Binder design against a transposase IS200-like domain-containing protein

Target sequence: MQHTIKITMPQTLCHLLIHCVFHKKVSAPTIRDIDQRRLNIFIKDTCENYGCSCIIANGPGDHLHLLTTLSPEISLSTFIKEIKRLSSRFLKECDSIYYHNFYWQSGYAGFSVSRKFKKSVYQYIITQKEHHQKRSTYSELEALLRNAGIDSDHHYWK

Starting binder: GESPFAYLRKFSESHLGMVLMLLSIAKPHLTPEQFKELFQALGGSEEARKPRGFFRVFAKQLKKLSGIEAVVDLGPDVADDQ

The two are predicted to dock like this:
């Protein structure tokens, strides 16, 4: 008797959308602008290899944002660990001298993303370079704290 | 009066960088009203006065305010508190 090939429909329609962020080690070289586009494409392709549909990967050079579906077949922690491992190797292949001491910092942040906020999260990620161009950490913190006080009365933003 | 966030001056540069990144990331996930409520909770929380407590309160508030599941994993270089 011949074998029957079983094609199984997905048992779960799971659309878990996540926004993930991880940062280079402080001592590591900054990701150069000339390498950033290739890295973003590499990360997107790597996500696909894990059954995750990457909507965008982007960063300003010292950290990386990822907006992607997460396959139910892989844990978030394992997925981020693999992205870090493979992207670090990719950078070292781009320039083994410059990226010799490139390492991601241990840890990450991940956020579930509702459909309502998908567009605002995408827009935030695509404009990462503009967000981080000209300010110290303290200056950016002060601006965020001040804006939170300003945002309490919607009159400033109508 | 002293800002309810004056305690952030005692955080290391590394922890302040993480605080900034998390707050910046939270903004596009929240309505303006939810974002204000997040800041009020962090400024008013005794637990948030320390970096690990800050990140714990942050994640709890995101879930409370909007149902967002957030993970902040500092890695092995920073021991988890119980």

All structures and outcomes here are computed predictions, and nothing has been measured in a lab.

Round 1. Leu23→Tyr edits a residue in the binder's helix 2 that grazes target Leu141 and Leu144. Predicted binding is unchanged, so the starting design remains the incumbent, the best design so far. The ring rests on target Leu141, but the closer contact brings no net benefit.

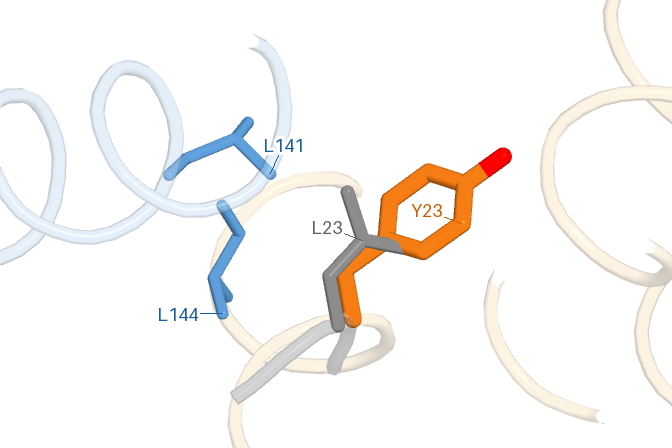
Leu23→Tyr beside target Leu141 and Leu144, with the old side chain gray, the new one orange and target residues blue. Dashes in these pictures mark polar contacts in a single prediction; a bond that most other predictions lack is treated as absent in the text.

Round 2. Ser24→Tyr + Pro28→Asn replaces two helix 2 residues touching target Tyr124; the proline also meets target Ser120 and Val121. Predicted binding holds level. Binder Tyr24 adds target Glu140 and Leu144, while Asn28 keeps only target Tyr124, so gains and losses may cancel.

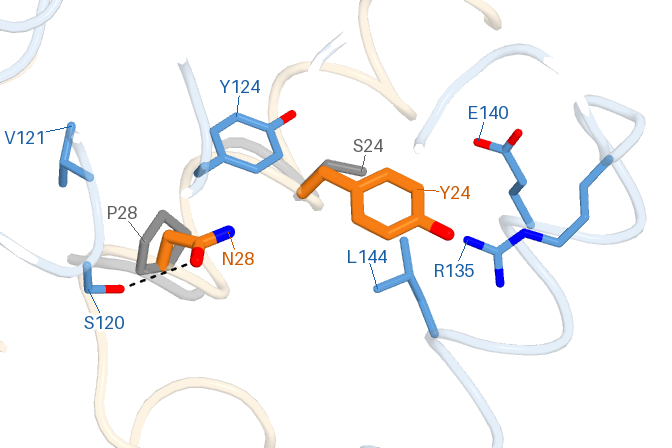
Ser24→Tyr + Pro28→Asn near target Ser120, Val121, Tyr124, Glu140 and Leu144.

Round 3. Leu22→Val shortens a helix 2 side chain lying against target Phe111. Predicted binding is improved, and the edit is carried forward. Valine only brushes target Ala109 and Phe111, while binder Met21 reaches target His23 and binder Asp77 forms a salt bridge with target Lys25. The smaller residue may let the binder settle better.

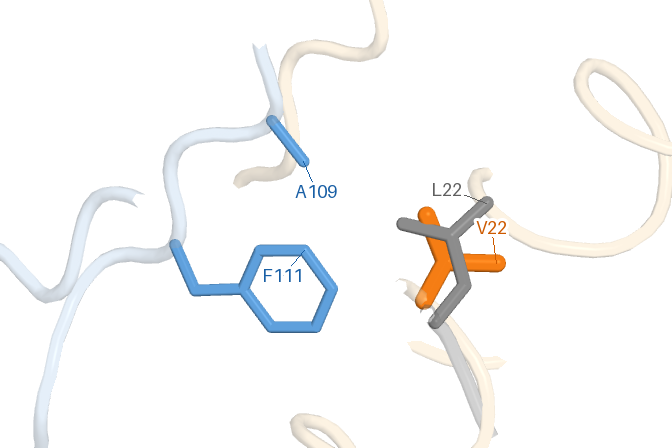
Leu22→Val beside target Ala109 and Phe111.

Round 4. Ala70→Thr alters the binder's strand where it touches target Phe111. Predicted binding is unchanged. Threonine, which generally suits strands, keeps that contact and seems small enough to fit.

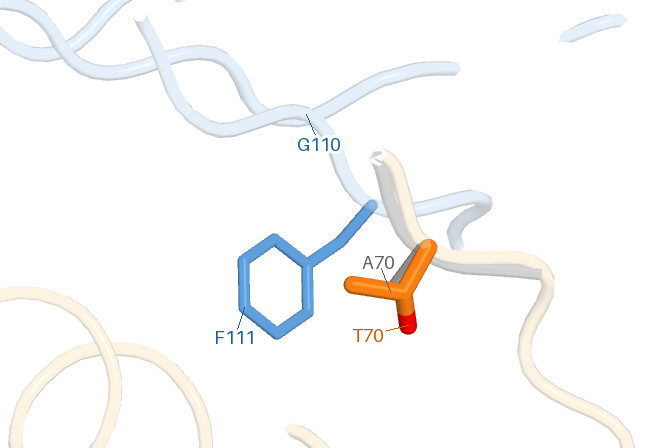
Ala70→Thr beside target Gly110 and Phe111.

Round 5. His29→Gln + Val71→Glu replaces a helix 2 histidine that hydrogen-bonds to target His19 and touches target Phe111, Val113 and Val121, and a strand valine on target Tyr108. Predicted binding stays about the same. Binder Gln29 switches to target Phe117 and the Ser112 backbone, and binder Glu71 hydrogen-bonds to target Tyr108. The strand's backbone bond to target Gly110 survives, which may explain the tolerance.

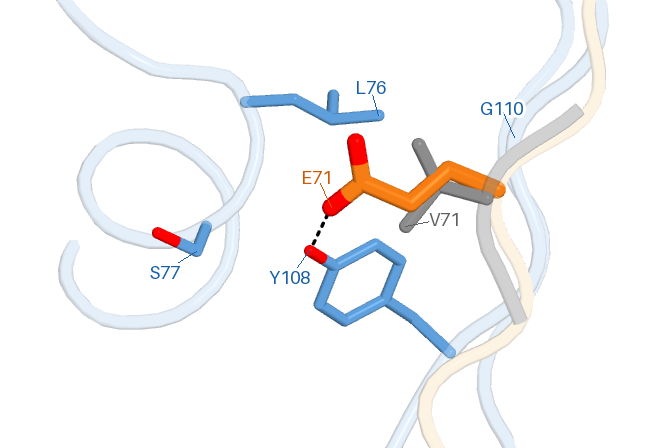
Val71→Glu among target Leu76, Ser77, Tyr108 and Gly110.

Round 6. Leu74→Phe enlarges a binder loop residue that skims target Ser106 and Gly107. Predicted binding is reduced. The ring makes only glancing contact with those residues and target Gln105, so the contacts leave the loss unexplained.

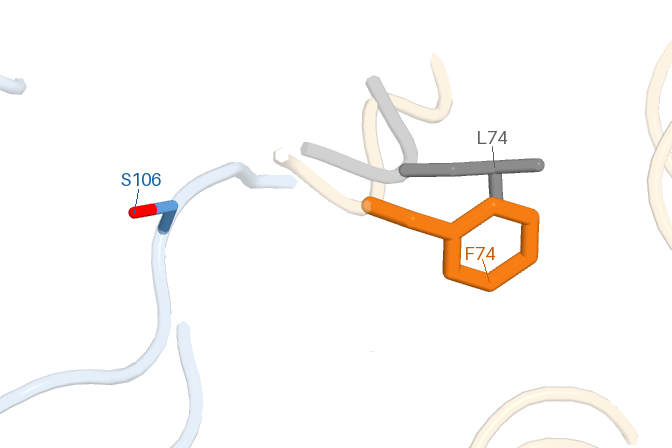
Leu74→Phe beside target Ser106.

Round 7. Gly17→Ile + Met21→Leu edits helix 2, where the glycine has no lasting partner and the methionine touches target Val21, Phe22 and His23. Predicted binding is improved, and both edits join the incumbent. Isoleucine reaches target His23, and leucine sits on target Val21, His23 and His63. Added nonpolar contact and a steadier helix without glycine are plausible reasons, though neither edit is tested alone.

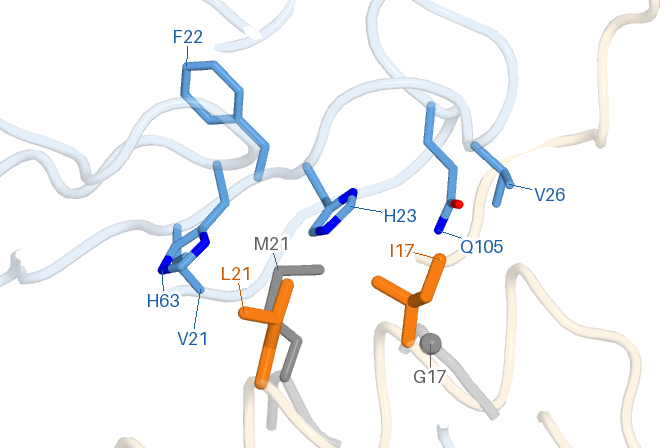
Gly17→Ile + Met21→Leu near target Val21, Phe22, His23 and His63.

Round 8. The edits are Met18→Glu + Phe39→Met + Glu69→Tyr + Ala70→Leu. Binder Met18 touches target Tyr108, and Phe39, in helix 3, covers target Leu144, Leu145, Ala148 and Ile150. Binder Glu69 pairs its backbone with target Ser112, and Ala70 grazes target Gly110 and Phe111. Predicted binding is sharply reduced. Glu18 trades target Tyr108 for a hydrogen bond to Gln105, Met39 loses target Leu144, Tyr69 keeps the pairing, and Leu70 presses on target Phe111. Replacing nonpolar contact with charge may be costly, but no edit can be singled out.

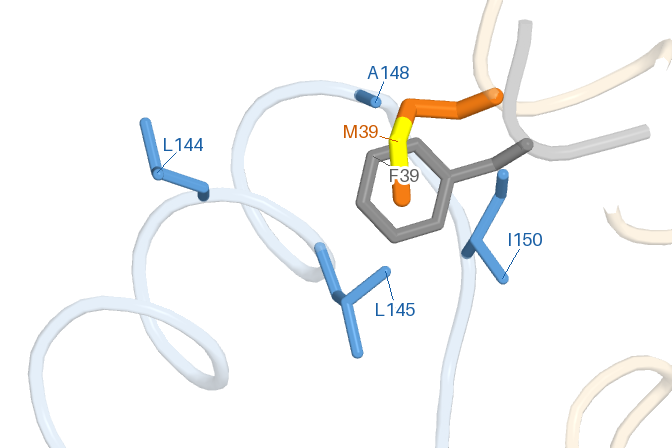
Phe39→Met against target Leu144, Leu145, Ala148 and Ile150.

Round 9. Asp80→Pro changes a residue in the binder's tail with no stable target contact. Predicted binding is unchanged. Proline just skims target Lys25 and Tyr103, suggesting a peripheral position.

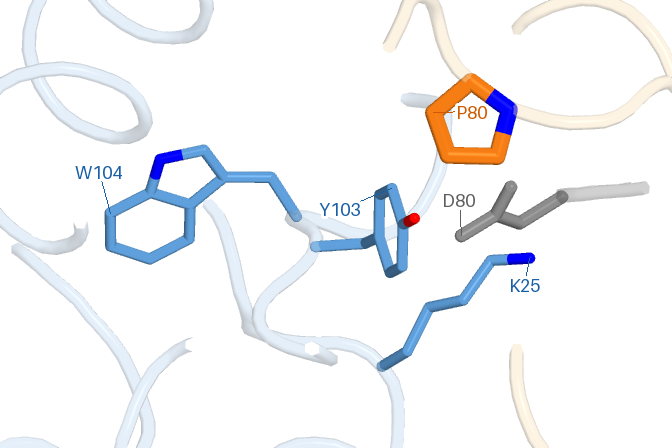
Asp80→Pro near target Lys25, Tyr103 and Trp104, with the old binder laid onto the new pose.

Round 10. Ser3→Thr adds a methyl group to a binder loop residue lightly touching target Tyr156. This leaves predicted binding unchanged. Threonine rests on that tyrosine and hydrogen-bonds to its backbone, a gain perhaps offset by binder Phe39 leaving target Leu144.

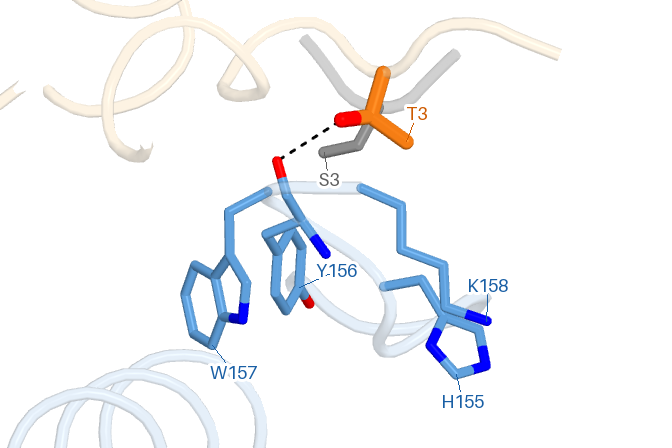
Ser3→Thr near target His155, Tyr156, Trp157 and Lys158.

Round 11. Ala70→Tyr revisits the strand residue that grazes target Gly110 and Phe111. Predicted binding is reduced. Tyrosine does lie against target Phe111, but since threonine is tolerated here, the ring is probably too bulky for this spot beside the paired strands.

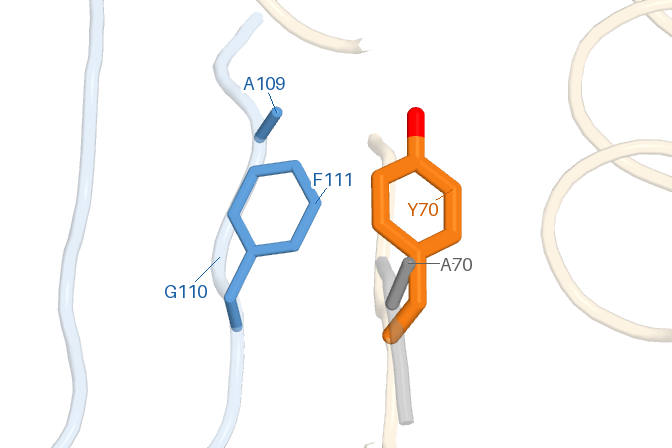
Ala70→Tyr beside target Ala109, Gly110 and Phe111.

Round 12. Leu62→Gln makes a helix 4 residue on target Phe111 polar. Predicted binding is improved, giving a new incumbent. Glutamine has no lasting target contact, while binder Ser3 and Ser14 gain hydrogen bonds to target Tyr156 and Gln105, respectively. The benefit may be indirect, through a shift in how the binder sits.

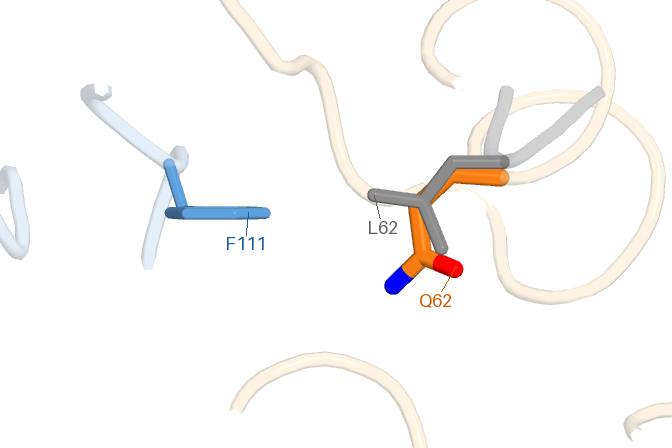
Leu62→Gln near target Phe111.

Round 13. Arg9→Ile + Leu20→Pro replaces a helix 1 arginine on target Tyr156 and a helix 2 leucine on target Thr137, Glu140, Leu141 and Leu144. Predicted binding is greatly reduced. Isoleucine loses touch with the target, proline meets target Thr137, Tyr138, Leu141 and Trp157, and binder Phe5 leaves target Leu145 and Ile150. Proline lacks a backbone NH and may distort the helix, though losing the arginine could also matter.

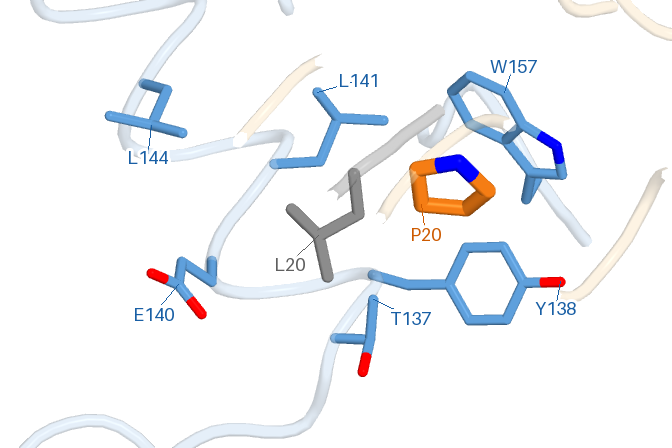
Leu20→Pro among target Thr137, Tyr138, Glu140, Leu141, Leu144 and Trp157.

Round 14. Lys27→Tyr edits a helix 2 residue that brushes target Leu144 and Asn147. The result is a large reduction in predicted binding. Tyrosine lies on target Leu144, but binder Phe5 loses target Leu145 and binder Ser14 loses a hydrogen bond to target Gln105. The rigid ring may displace other parts of the interface.

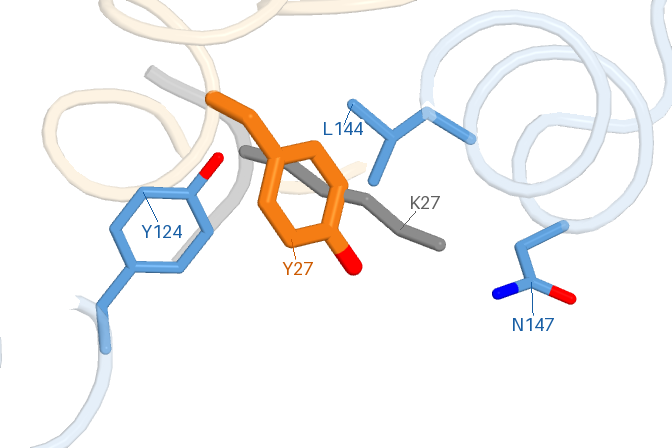
Lys27→Tyr near target Tyr124, Leu144 and Asn147.

Round 15. Arg9→Ile + Ser14→Trp + Phe39→Trp + Pro76→Tyr changes residues that meet, in order, target Tyr156, Gln105, the patch around Leu145 and, faintly, Ser106. Predicted binding is steeply reduced. The binder cannot be placed reliably, so its new contacts are unknown. Three large aromatic replacements may be more than the interface can accommodate.

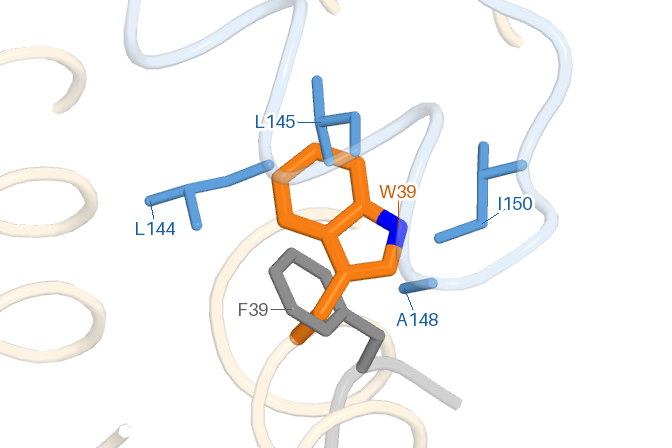
Phe39→Trp near target Leu144, Leu145, Ala148 and Ile150, with the variant laid onto the earlier design's pose.

Round 16. The edits are Ser24→Gln + Pro28→Ala + Phe39→Leu + Gln62→Leu. In the incumbent, Ser24 grazes target Tyr124 and Leu144, Phe39 covers the target's Leu145 patch, and Pro28 and Gln62 lack stable partners. Predicted binding is improved, and all four are kept. Gln24 stays in light contact, Ala28 meets target Tyr124, Leu39 holds target Leu145 and Ile150, and Leu62 regains target Phe111. Removing a proline from helix 2 may help, but no edit is isolated. Given round 12, restoring binder Leu62 need not itself be a gain.

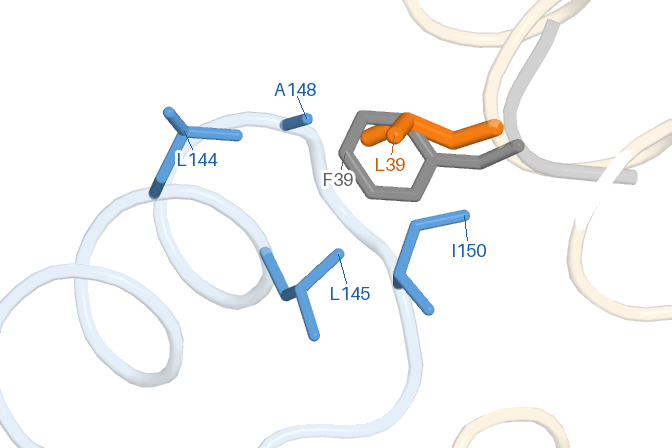
Phe39→Leu against target Leu144, Leu145, Ala148 and Ile150.

Round 17. Lys36→Gln removes a helix 3 charge lying loosely against target Ala148 and Ile150. Predicted binding is unchanged. Glutamine hydrogen-bonds to the backbone of target Ala148, perhaps merely replacing a bond to water.

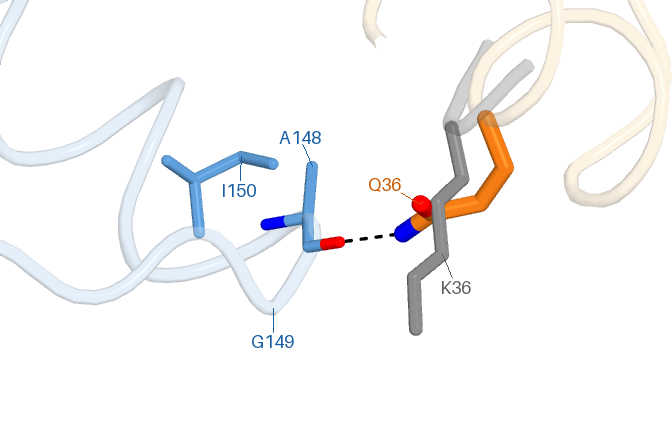
Lys36→Gln near target Ala148, Gly149 and Ile150.

The best design overall is the incumbent from round 16, with predicted binding greatly improved over the start. Its net edits are Gly17→Ile + Met21→Leu + Leu22→Val + Ser24→Gln + Pro28→Ala + Phe39→Leu.

Final binder: GESPFAYLRKFSESHLIMVLLVLQIAKAHLTPEQFKELLQALGGSEEARKPRGFFRVFAKQLKKLSGIEAVVDLGPDVADDQ

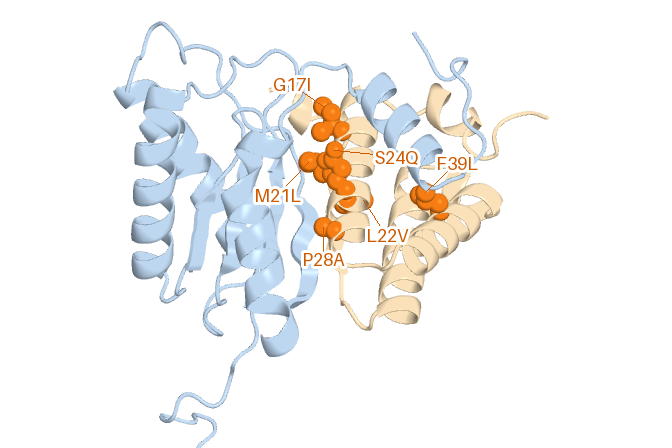
The final complex, with the target pale blue, the binder pale orange and side chains that differ from the start as orange spheres.

Against this target, the predictions favor an unbroken helix 2 with a mostly aliphatic face. Binder Leu16, Leu20 and Leu23 meet the target helix around Leu141, while binder Ile17, Leu21 and Ile25 cover the target sheet around Val21 and His23. Binder position 22 prefers valine to leucine, and alanine fits at 28. Nonpolar side chains at binder positions 5 and 39 cover target Leu145 and Ile150.

They also favor backbone pairing of binder residues 69, 71 and 73 with target Ser112, Gly110 and Tyr108, with a small side chain at binder position 70. Nonpolar binder residues, including Phe58 and Ile68, surround target Phe111, although the contact from position 62 is dispensable.

The predictions disfavor the aromatic replacements tried at binder positions 27, 70 and 74 and, less certainly, proline at 20. Extra hydrogen bonds from Thr3 or Gln36 at the binder's edge bring no predicted gain by themselves.